The target is a LytTR family DNA-binding domain-containing protein from Spirosomataceae, and the sequence used may be just one domain of it.

Target sequence: MKITNNDPEESSLCRSISVHCVNSTISLSPPDITCMEGEGNYTYIYTYSGKKYLVPKTIKNLHTHLNNDDDFIRVHKSYLINTNHIVDYTDVDRTIKMAGGKEVYISRRKSKEINRKLSNVL

The site centres on the target's loop from Thr83 to Thr90. Around it lie loop residues Tyr48, Ser49 and Asp71, helical Pro31 and Asp91, strand residue Lys51, and the C-terminal stretch from Asn115 to Leu122. The binder is a nanobody, numbered sequentially rather than by an antibody scheme, and every replacement is made in it.

Starting nanobody: QVQLVETGGGLVQAGGSLRLSCAASGNTSGLRNMGWYRQAPGKQRELVAAITNRGSTIYADSVQGRFTISRDNAKNAVYLQMNSLTPEDTAVYFCNAIVFIRSGSRYAYAYWGQGTQVTVSS

In silico complex, binder last:
Amino acid sequence: MKITNNDPEESSLCRSISVHCVNSTISLSPPDITCMEGEGNYTYIYTYSGKKYLVPKTIKNLHTHLNNDDDFIRVHKSYLINTNHIVDYTDVDRTIKMAGGKEVYISRRKSKEINRKLSNVL
Amino acid sequence: QVQLVETGGGLVQAGGSLRLSCAASGNTSGLRNMGWYRQAPGKQRELVAAITNRGSTIYADSVQGRFTISRDNAKNAVYLQMNSLTPEDTAVYFCNAIVFIRSGSRYAYAYWGQGTQVTVSS
Repeated sequence: MKITNNDPEESSLCRSISVHCVNSTISLSPPDITCMEGEGNYTYIYTYSGKKYLVPKTIKNLHTHLNNDDDFIRVHKSYLINTNHIVDYTDVDRTIKMAGGKEVYISRRKSKEINRKLSNVL
Repeated sequence: QVQLVETGGGLVQAGGSLRLSCAASGNTSGLRNMGWYRQAPGKQRELVAAITNRGSTIYADSVQGRFTISRDNAKNAVYLQMNSLTPEDTAVYFCNAIVFIRSGSRYAYAYWGQGTQVTVSS
């Protein structure tokens, strides 16, 4: 299985990535992605529409396929978020609410660094 | 406190255009992302478009190519140009802003306008 970030039919205005899911290949536009969640050897990709996709790649690999887009920030070993889709954020319980309803958590060990990164891009 | 005021809604024939405006006032020093959501009767509120303070844009699939979001940072305003409208675009449109201000334990606040009705007749 492999992921490509070139979909010839969708390359005119917005860059897309192609991902190989368990039983299919899909094309995802980076702005549509709200967050990613690690699941063992797989990653769930959550989208604005509420659909989620399970892909056999690590979050690190997927972020590289997004050309390390600075809008995407790793907030936890298990979570990569699209900062354009943050709808609420507090550090009391280290949660970030994403568009589409997903809640993700900020790493306790790295929370000061992550809060600084979020401050710089938000 | 940030106040968001939407203008520009109304009744329009299918195929027509409308331009929505939203101005933020109050404590806007931490103003970051702004955007538009909509809610049709009996449906959940959904993202229409968002724009970061760096100008990156996100569009829902249903409006891609027809709607254009822009912002004027000097006026703390965001605009939504809506072209080629269809009856399915009928909804209350809400302006949304994310303000990044450390206040106690909270880093980001989501503010919402009161909404403006858009009605597209066939």

All structures and outcomes here are in silico predictions, with binding judged by a model's score for the interface rather than measured.

## Trial 1: T52N and F100Y

Replacing T52N in CDR2 and F100Y in CDR3 gives a design inferior to the start by the score. Originally, Thr52 rests against target Asn84, and Phe100 against target Tyr89, Leu118 and Leu122. Both new side chains are more polar, but the variant has no reliable placement, so neither can be singled out.

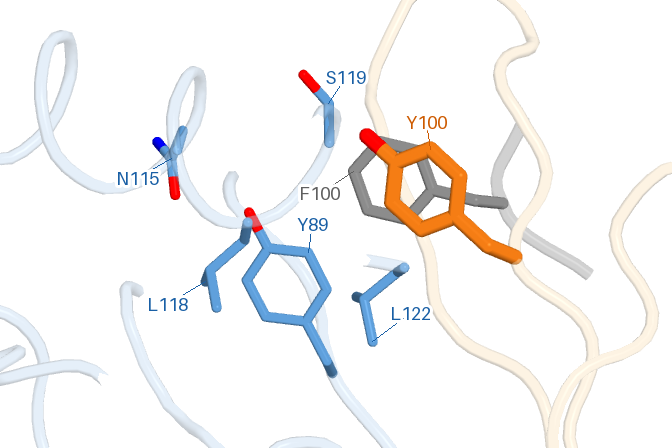
F100Y near target Tyr89, Leu118 and Leu122, with the old side chain gray, the new one orange and target residues blue. The close-ups each come from a single predicted structure, whose polar contacts are dashed; a bond that most other predictions lack is treated as absent in the text.

## Trial 2: Y109F

Y109F in CDR3 is superior by the score and is carried forward. Tyr109 has no consistent contact, and Phe109 only grazes target Val87. The pose shifts, bringing framework Leu47 against target Ser49 and separating binder Tyr107 from target Asn115. Removing the hydroxyl may therefore help by reseating the nanobody.

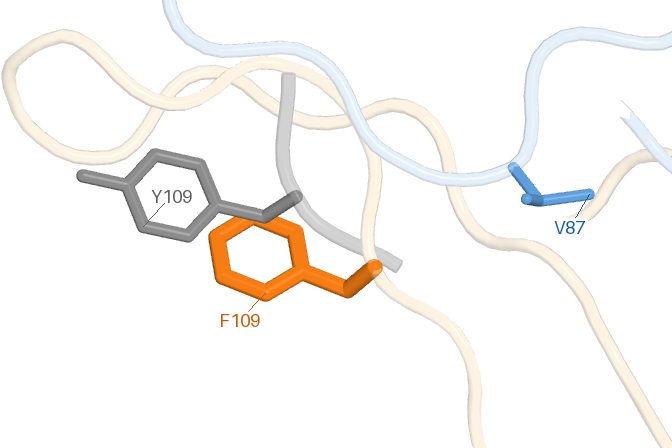
Y109F beside target Val87.

## Trial 3: F100L and F109W

With the CDR3 replacements F100L and F109W, the score is inferior to that of the best design so far. Leu100 keeps the contacts Phe100 now makes, with target Ile86 and Leu122, while Trp109 loses the light touch on target Val87. Binder Asn33 also loses its hydrogen bond to target His85, and packing rearranges elsewhere. Either size change could be responsible.

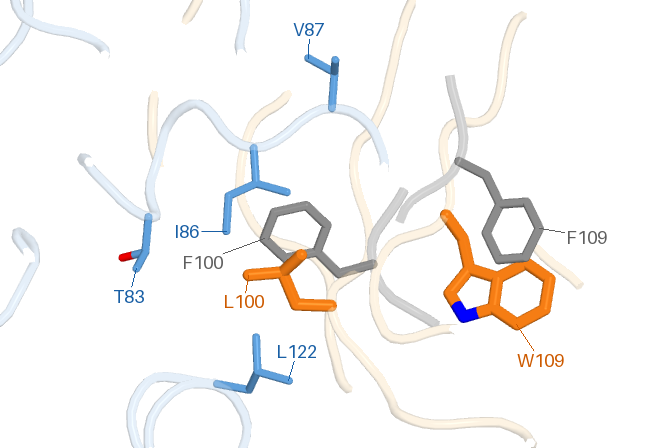
F100L and F109W with target Ile86, Val87 and Leu122.

## Trial 4: I58V and F100L

Pairing I58V in CDR2 with F100L also proves inferior. Val58 still meets target Tyr48, and Leu100 still meets target Ile86 and Leu122. CDR3 regains some contacts, but framework Asp61 loses its salt bridge to target Lys51. Leu100 is common to this trial and the previous one, hinting that a ring fills that hydrophobic patch better.

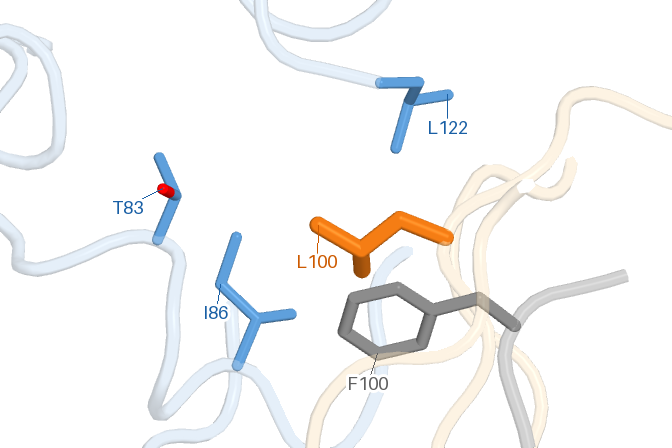
F100L with target Thr83, Ile86 and Leu122.

## Trial 5: N33V and I58L

N33V in CDR1, together with I58L, is far inferior by the score. Asn33 hydrogen-bonds to target His85 and the backbone of target Asn84, while Ile58 lies against target Tyr48. The variant cannot be placed with confidence. Valine's side chain cannot form those bonds, a plausible cause, though Leu58 may contribute.

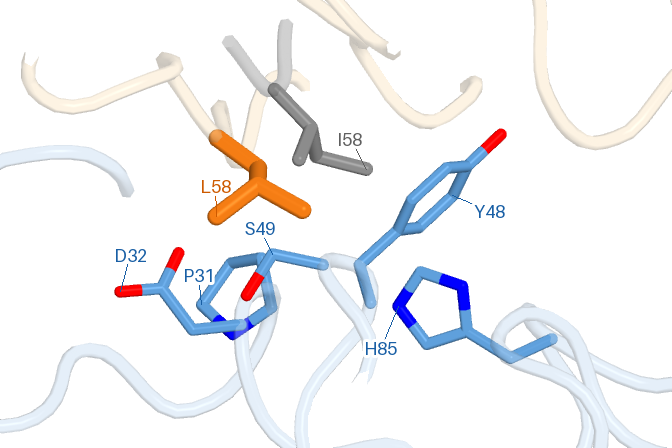
I58L near target Pro31, Tyr48 and His85.

## Trial 6: R106I

On its own, R106I in CDR3 makes the score far inferior. Arg106 forms a salt bridge with target Asp88, and with isoleucine the model finds no dependable pose. An uncharged, branched side chain cannot pair with the carboxylate, which suggests that this bridge anchors the loop.

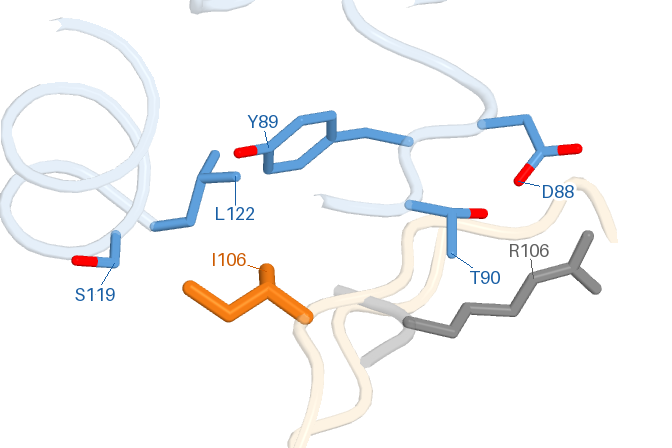
R106I laid onto the earlier design's pose, near target Asp88, Tyr89 and Thr90.

## Trial 7: S105T and R106D

The neighbouring replacements S105T and R106D yield a far inferior design. Beforehand, Ser105 bonds backbone to backbone with target Asp91, and Arg106 pairs with target Asp88. Afterwards, the placement is uncertain. Aspartate would probably repel Asp88, and since losing arginine alone is so costly, little can be said about Thr105.

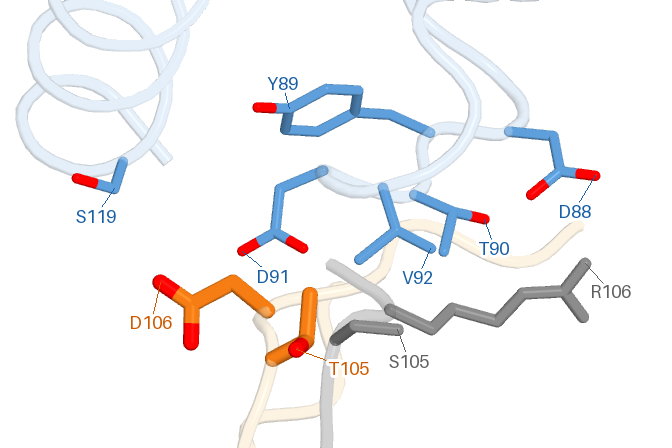
S105T and R106D laid onto the earlier design's pose, near target Asp88 and Asp91.

## Trial 8: R54K and Y107W

R54K in CDR2 and Y107W in CDR3 are together far superior by the score, and both are kept. Lys54 forms a salt bridge with target Asp71, where Arg54 has no lasting contact in the shifted pose. Trp107 preserves tyrosine's contacts with target Tyr89, Asp91 and Ser119, and its larger ring system also reaches Asn115, Leu118 and Leu122. Binder Arg102 pairs with target Asp91, and binder Arg32 engages target Leu122. Broader packing and added charge pairing could both contribute.

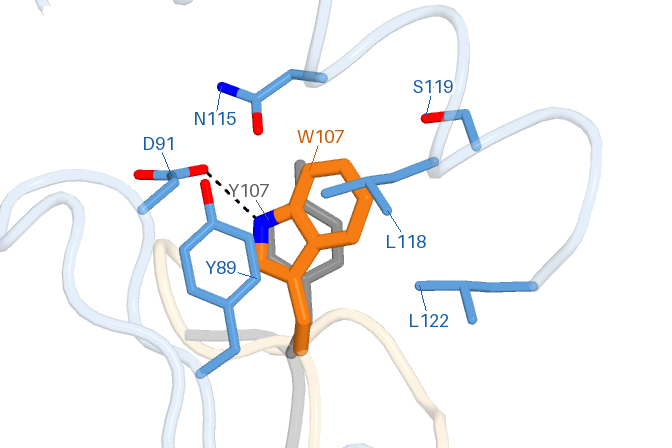
Y107W among target Tyr89, Asp91, Asn115, Leu118, Ser119 and Leu122.

## Trial 9: I58V and A110Q

Combining I58V with A110Q in CDR3 produces a superior score, and this becomes the best design so far. Val58 adds target Pro31 to the existing Tyr48 contact. Gln110, like alanine, only brushes target Val87, and binder Arg32 loses its hydrogen bond to the target Leu122 backbone. Valine may fit neatly between the two rings, but it also appears in inferior trial 4, so the credit stays with the pair.

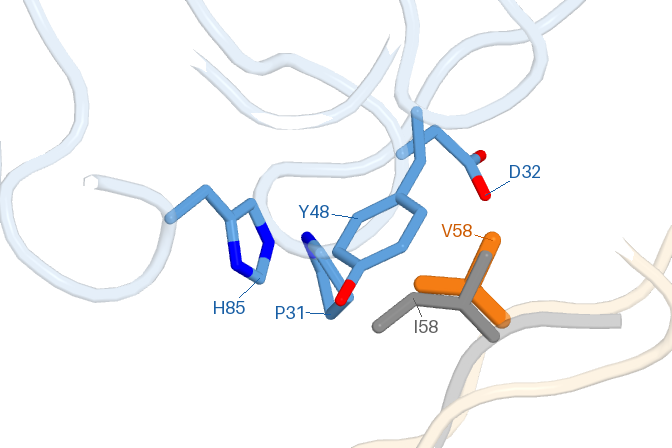
I58V near target Pro31 and Tyr48.

## Trial 10: V58N and S105N

The score is far inferior when V58N and S105N are introduced. Asn58 trades packing on target Pro31 for a hydrogen bond to target Asp32. Asn105 keeps the backbone bond to target Asp91 and adds contact with Val92. Meanwhile, binder Asn33 loses its bonds to target Tyr48 and His85, a loss the new contacts apparently cannot offset.

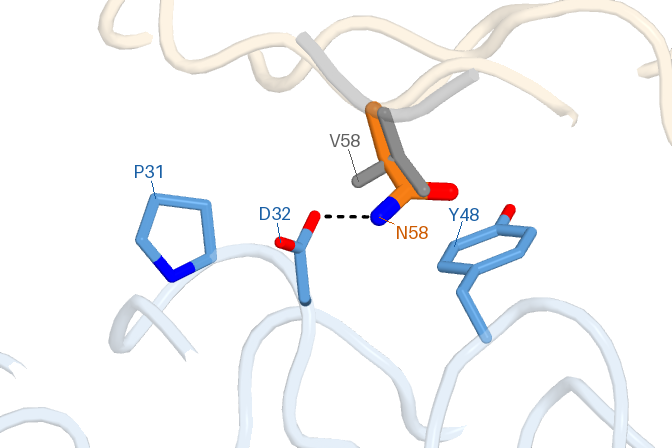
V58N near target Pro31, Asp32 and Tyr48.

## Trial 11: R32N and S56N

R32N in CDR1 and S56N in CDR2 leave the score essentially level and are not kept. Arg32 only skims target Asn84, Val121 and Leu122, whereas Asn32 hydrogen-bonds to the Asn84 backbone. Asn56 rests on target Pro31, as serine does. An extra hydrogen bond need not bring a gain, perhaps because it merely replaces one to water.

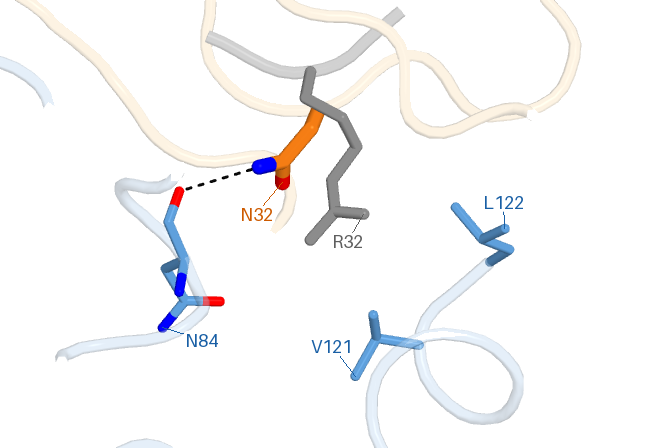
R32N near target Asn84, Val121 and Leu122.

## Trial 12: N33K and I98V

A design carrying N33K and the CDR3 replacement I98V is far inferior. Lys33 retains the bonds to target His85 and the Asn84 backbone but loses the one to Tyr48. Val98 still sits on target Val87, while binder Leu47 and Ser56 lose contact with target Ser49 and Pro31, respectively. Lysine may be too long for this polar niche, although the smaller Val98 could also matter.

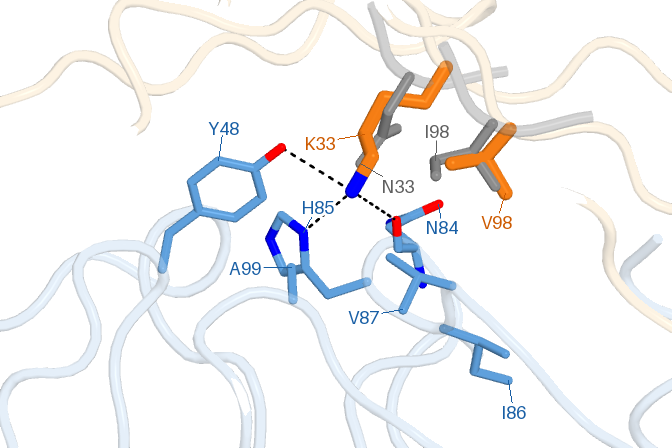
N33K and I98V with target Tyr48, Asn84, His85 and Val87.

## Trial 13: N53H

N53H in CDR2 makes no appreciable difference to the score and is set aside. Neither asparagine nor histidine holds a contact with the target, which probably explains the tolerance.

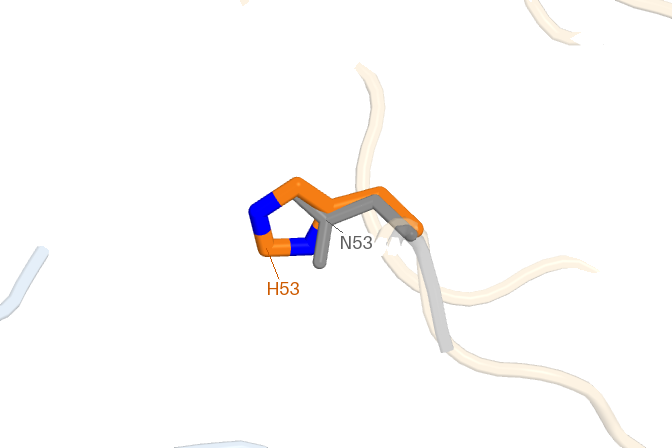
N53H, with no target residue close enough to be drawn.

## Trial 14: S105G

By the score, S105G is inferior to the best design so far. Glycine keeps serine's backbone bond to target Asp91, so the contacts do not explain the drop. Its added flexibility might make CDR3 costlier to hold in shape.

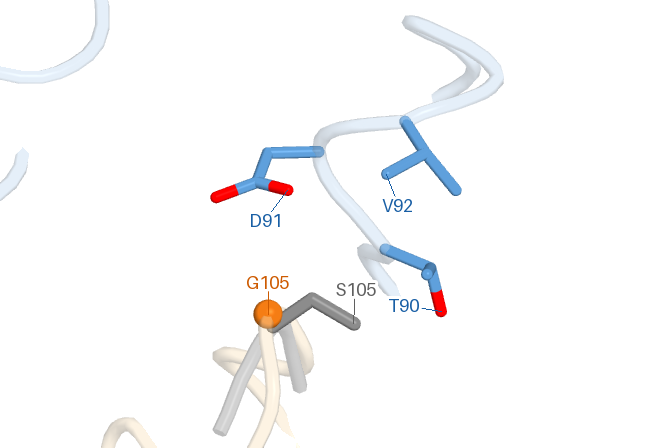
S105G beside target Thr90, Asp91 and Val92.

## Trial 15: N33D and W107F

N33D plus W107F comes out far inferior. Asp33 still bonds to target Tyr48 and His85 but not to the Asn84 backbone, plausibly because it lacks asparagine's hydrogen-bond donor. Phe107 stays against target Tyr89 and Asp91, yet loses the hydrogen bond to Asp91 and all packing from Asn115 to Leu122. Both positions give something up, and their shares are unresolved.

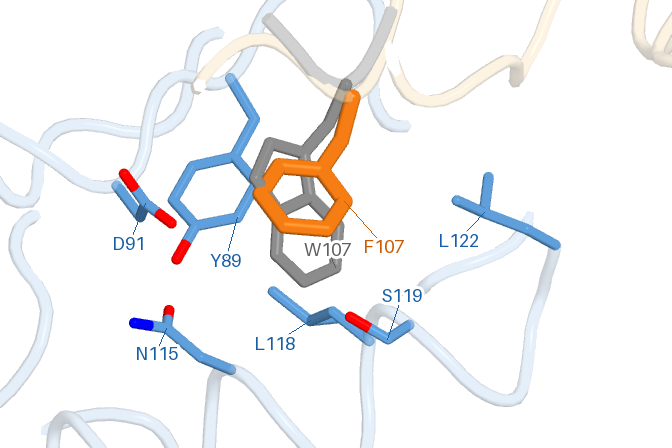
W107F among target Tyr89, Asp91, Asn115, Leu118 and Leu122.

## Trial 16: W107Y

The single replacement W107Y returns an inferior score. Tyrosine keeps the bonds to target Tyr89 and Asp91 and adds one to Ser119, but no longer reaches Asn115 or Leu118. This isolates a benefit of tryptophan, most likely its wider coverage of the target helix.

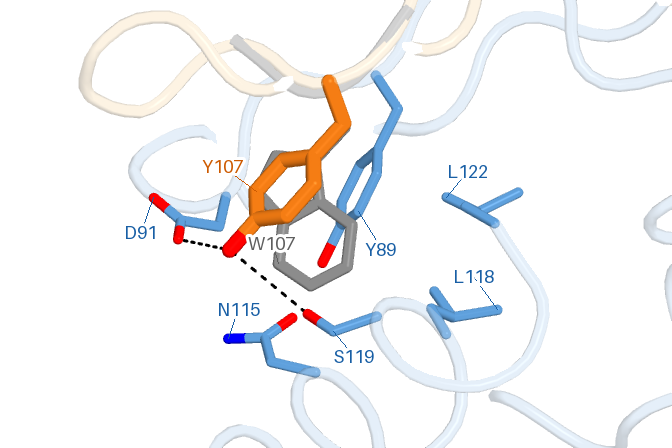
W107Y among target Tyr89, Asp91, Asn115, Leu118 and Ser119.

## Trial 17: A108Y

With A108Y in CDR3, the score is about unchanged, so alanine stays. Tyrosine extends the contact from target Asp88 to Ile86 and Tyr89. However, binder Phe100 loses target Ile86 and binder Trp107 loses target Leu122, so the new ring seems to gain packing at its neighbours' expense.

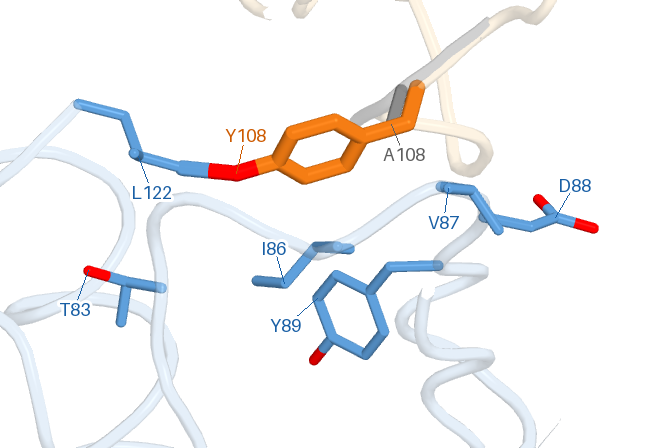
A108Y near target Ile86, Asp88 and Tyr89.

## Trial 18: F100Y

F100Y alone is roughly even with the best design so far and is not adopted. Tyr100 keeps the packing on target Ile86 and Leu122 and adds hydrogen bonds to the Thr83 and Ile86 backbone. Binder Lys54 loses its bridge to target Asp71, possibly cancelling the gain. The loss in trial 1 may thus reflect T52N or the earlier pose.

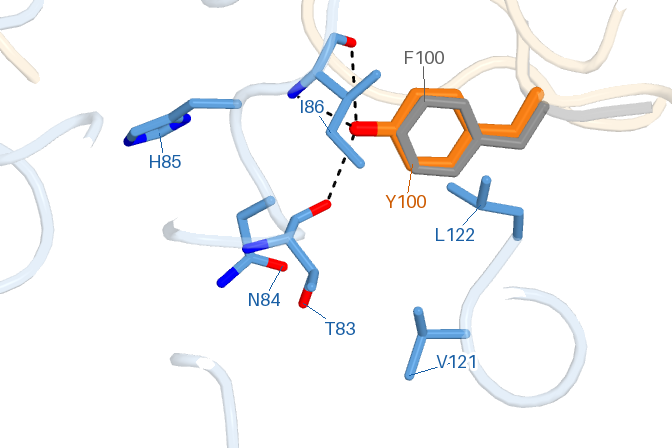
F100Y near target Thr83, Ile86 and Leu122.

## The final design and the target's preferences

The best design overall comes from trial 9 and carries R54K, I58V, Y107W, Y109F and A110Q. Its predicted binding is far superior to the start's, and its interface is modelled with confidence.

Final nanobody: QVQLVETGGGLVQAGGSLRLSCAASGNTSGLRNMGWYRQAPGKQRELVAAITNKGSTVYADSVQGRFTISRDNAKNAVYLQMNSLTPEDTAVYFCNAIVFIRSGSRWAFQYWGQGTQVTVSS

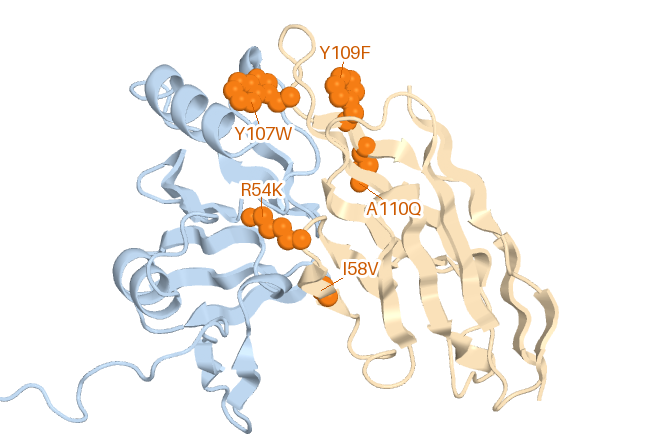
The whole final complex, with the target pale blue, the binder pale orange and side chains that differ from the start as orange spheres.

The predictions favor a CDR3 that bonds backbone to backbone with target Tyr89 and Asp91. Single replacements support a positive Arg106 facing target Asp88, a broad Trp107 against the C-terminal helix, serine over glycine at 105, and phenylalanine over tyrosine at 109.

Paired replacements give less certain support to Asn33, a compact, neutral hydrogen-bonding partner for target Tyr48, Asn84 and His85. They also point to an aromatic residue at 100 against target Ile86 and Leu122, and a small hydrophobic one at 58 between target Pro31 and Tyr48. Binder Lys54, Asp61 and Arg102 supply complementary charges for target Asp71, Lys51 and Asp91, respectively, though their separate worth is untested. Binder positions 32, 53, 56 and 108 appear tolerant.

The predictions argue against removing or reversing the charge at 106, shrinking the ring at 107, disturbing Asn33, or adding contacts that displace existing ones.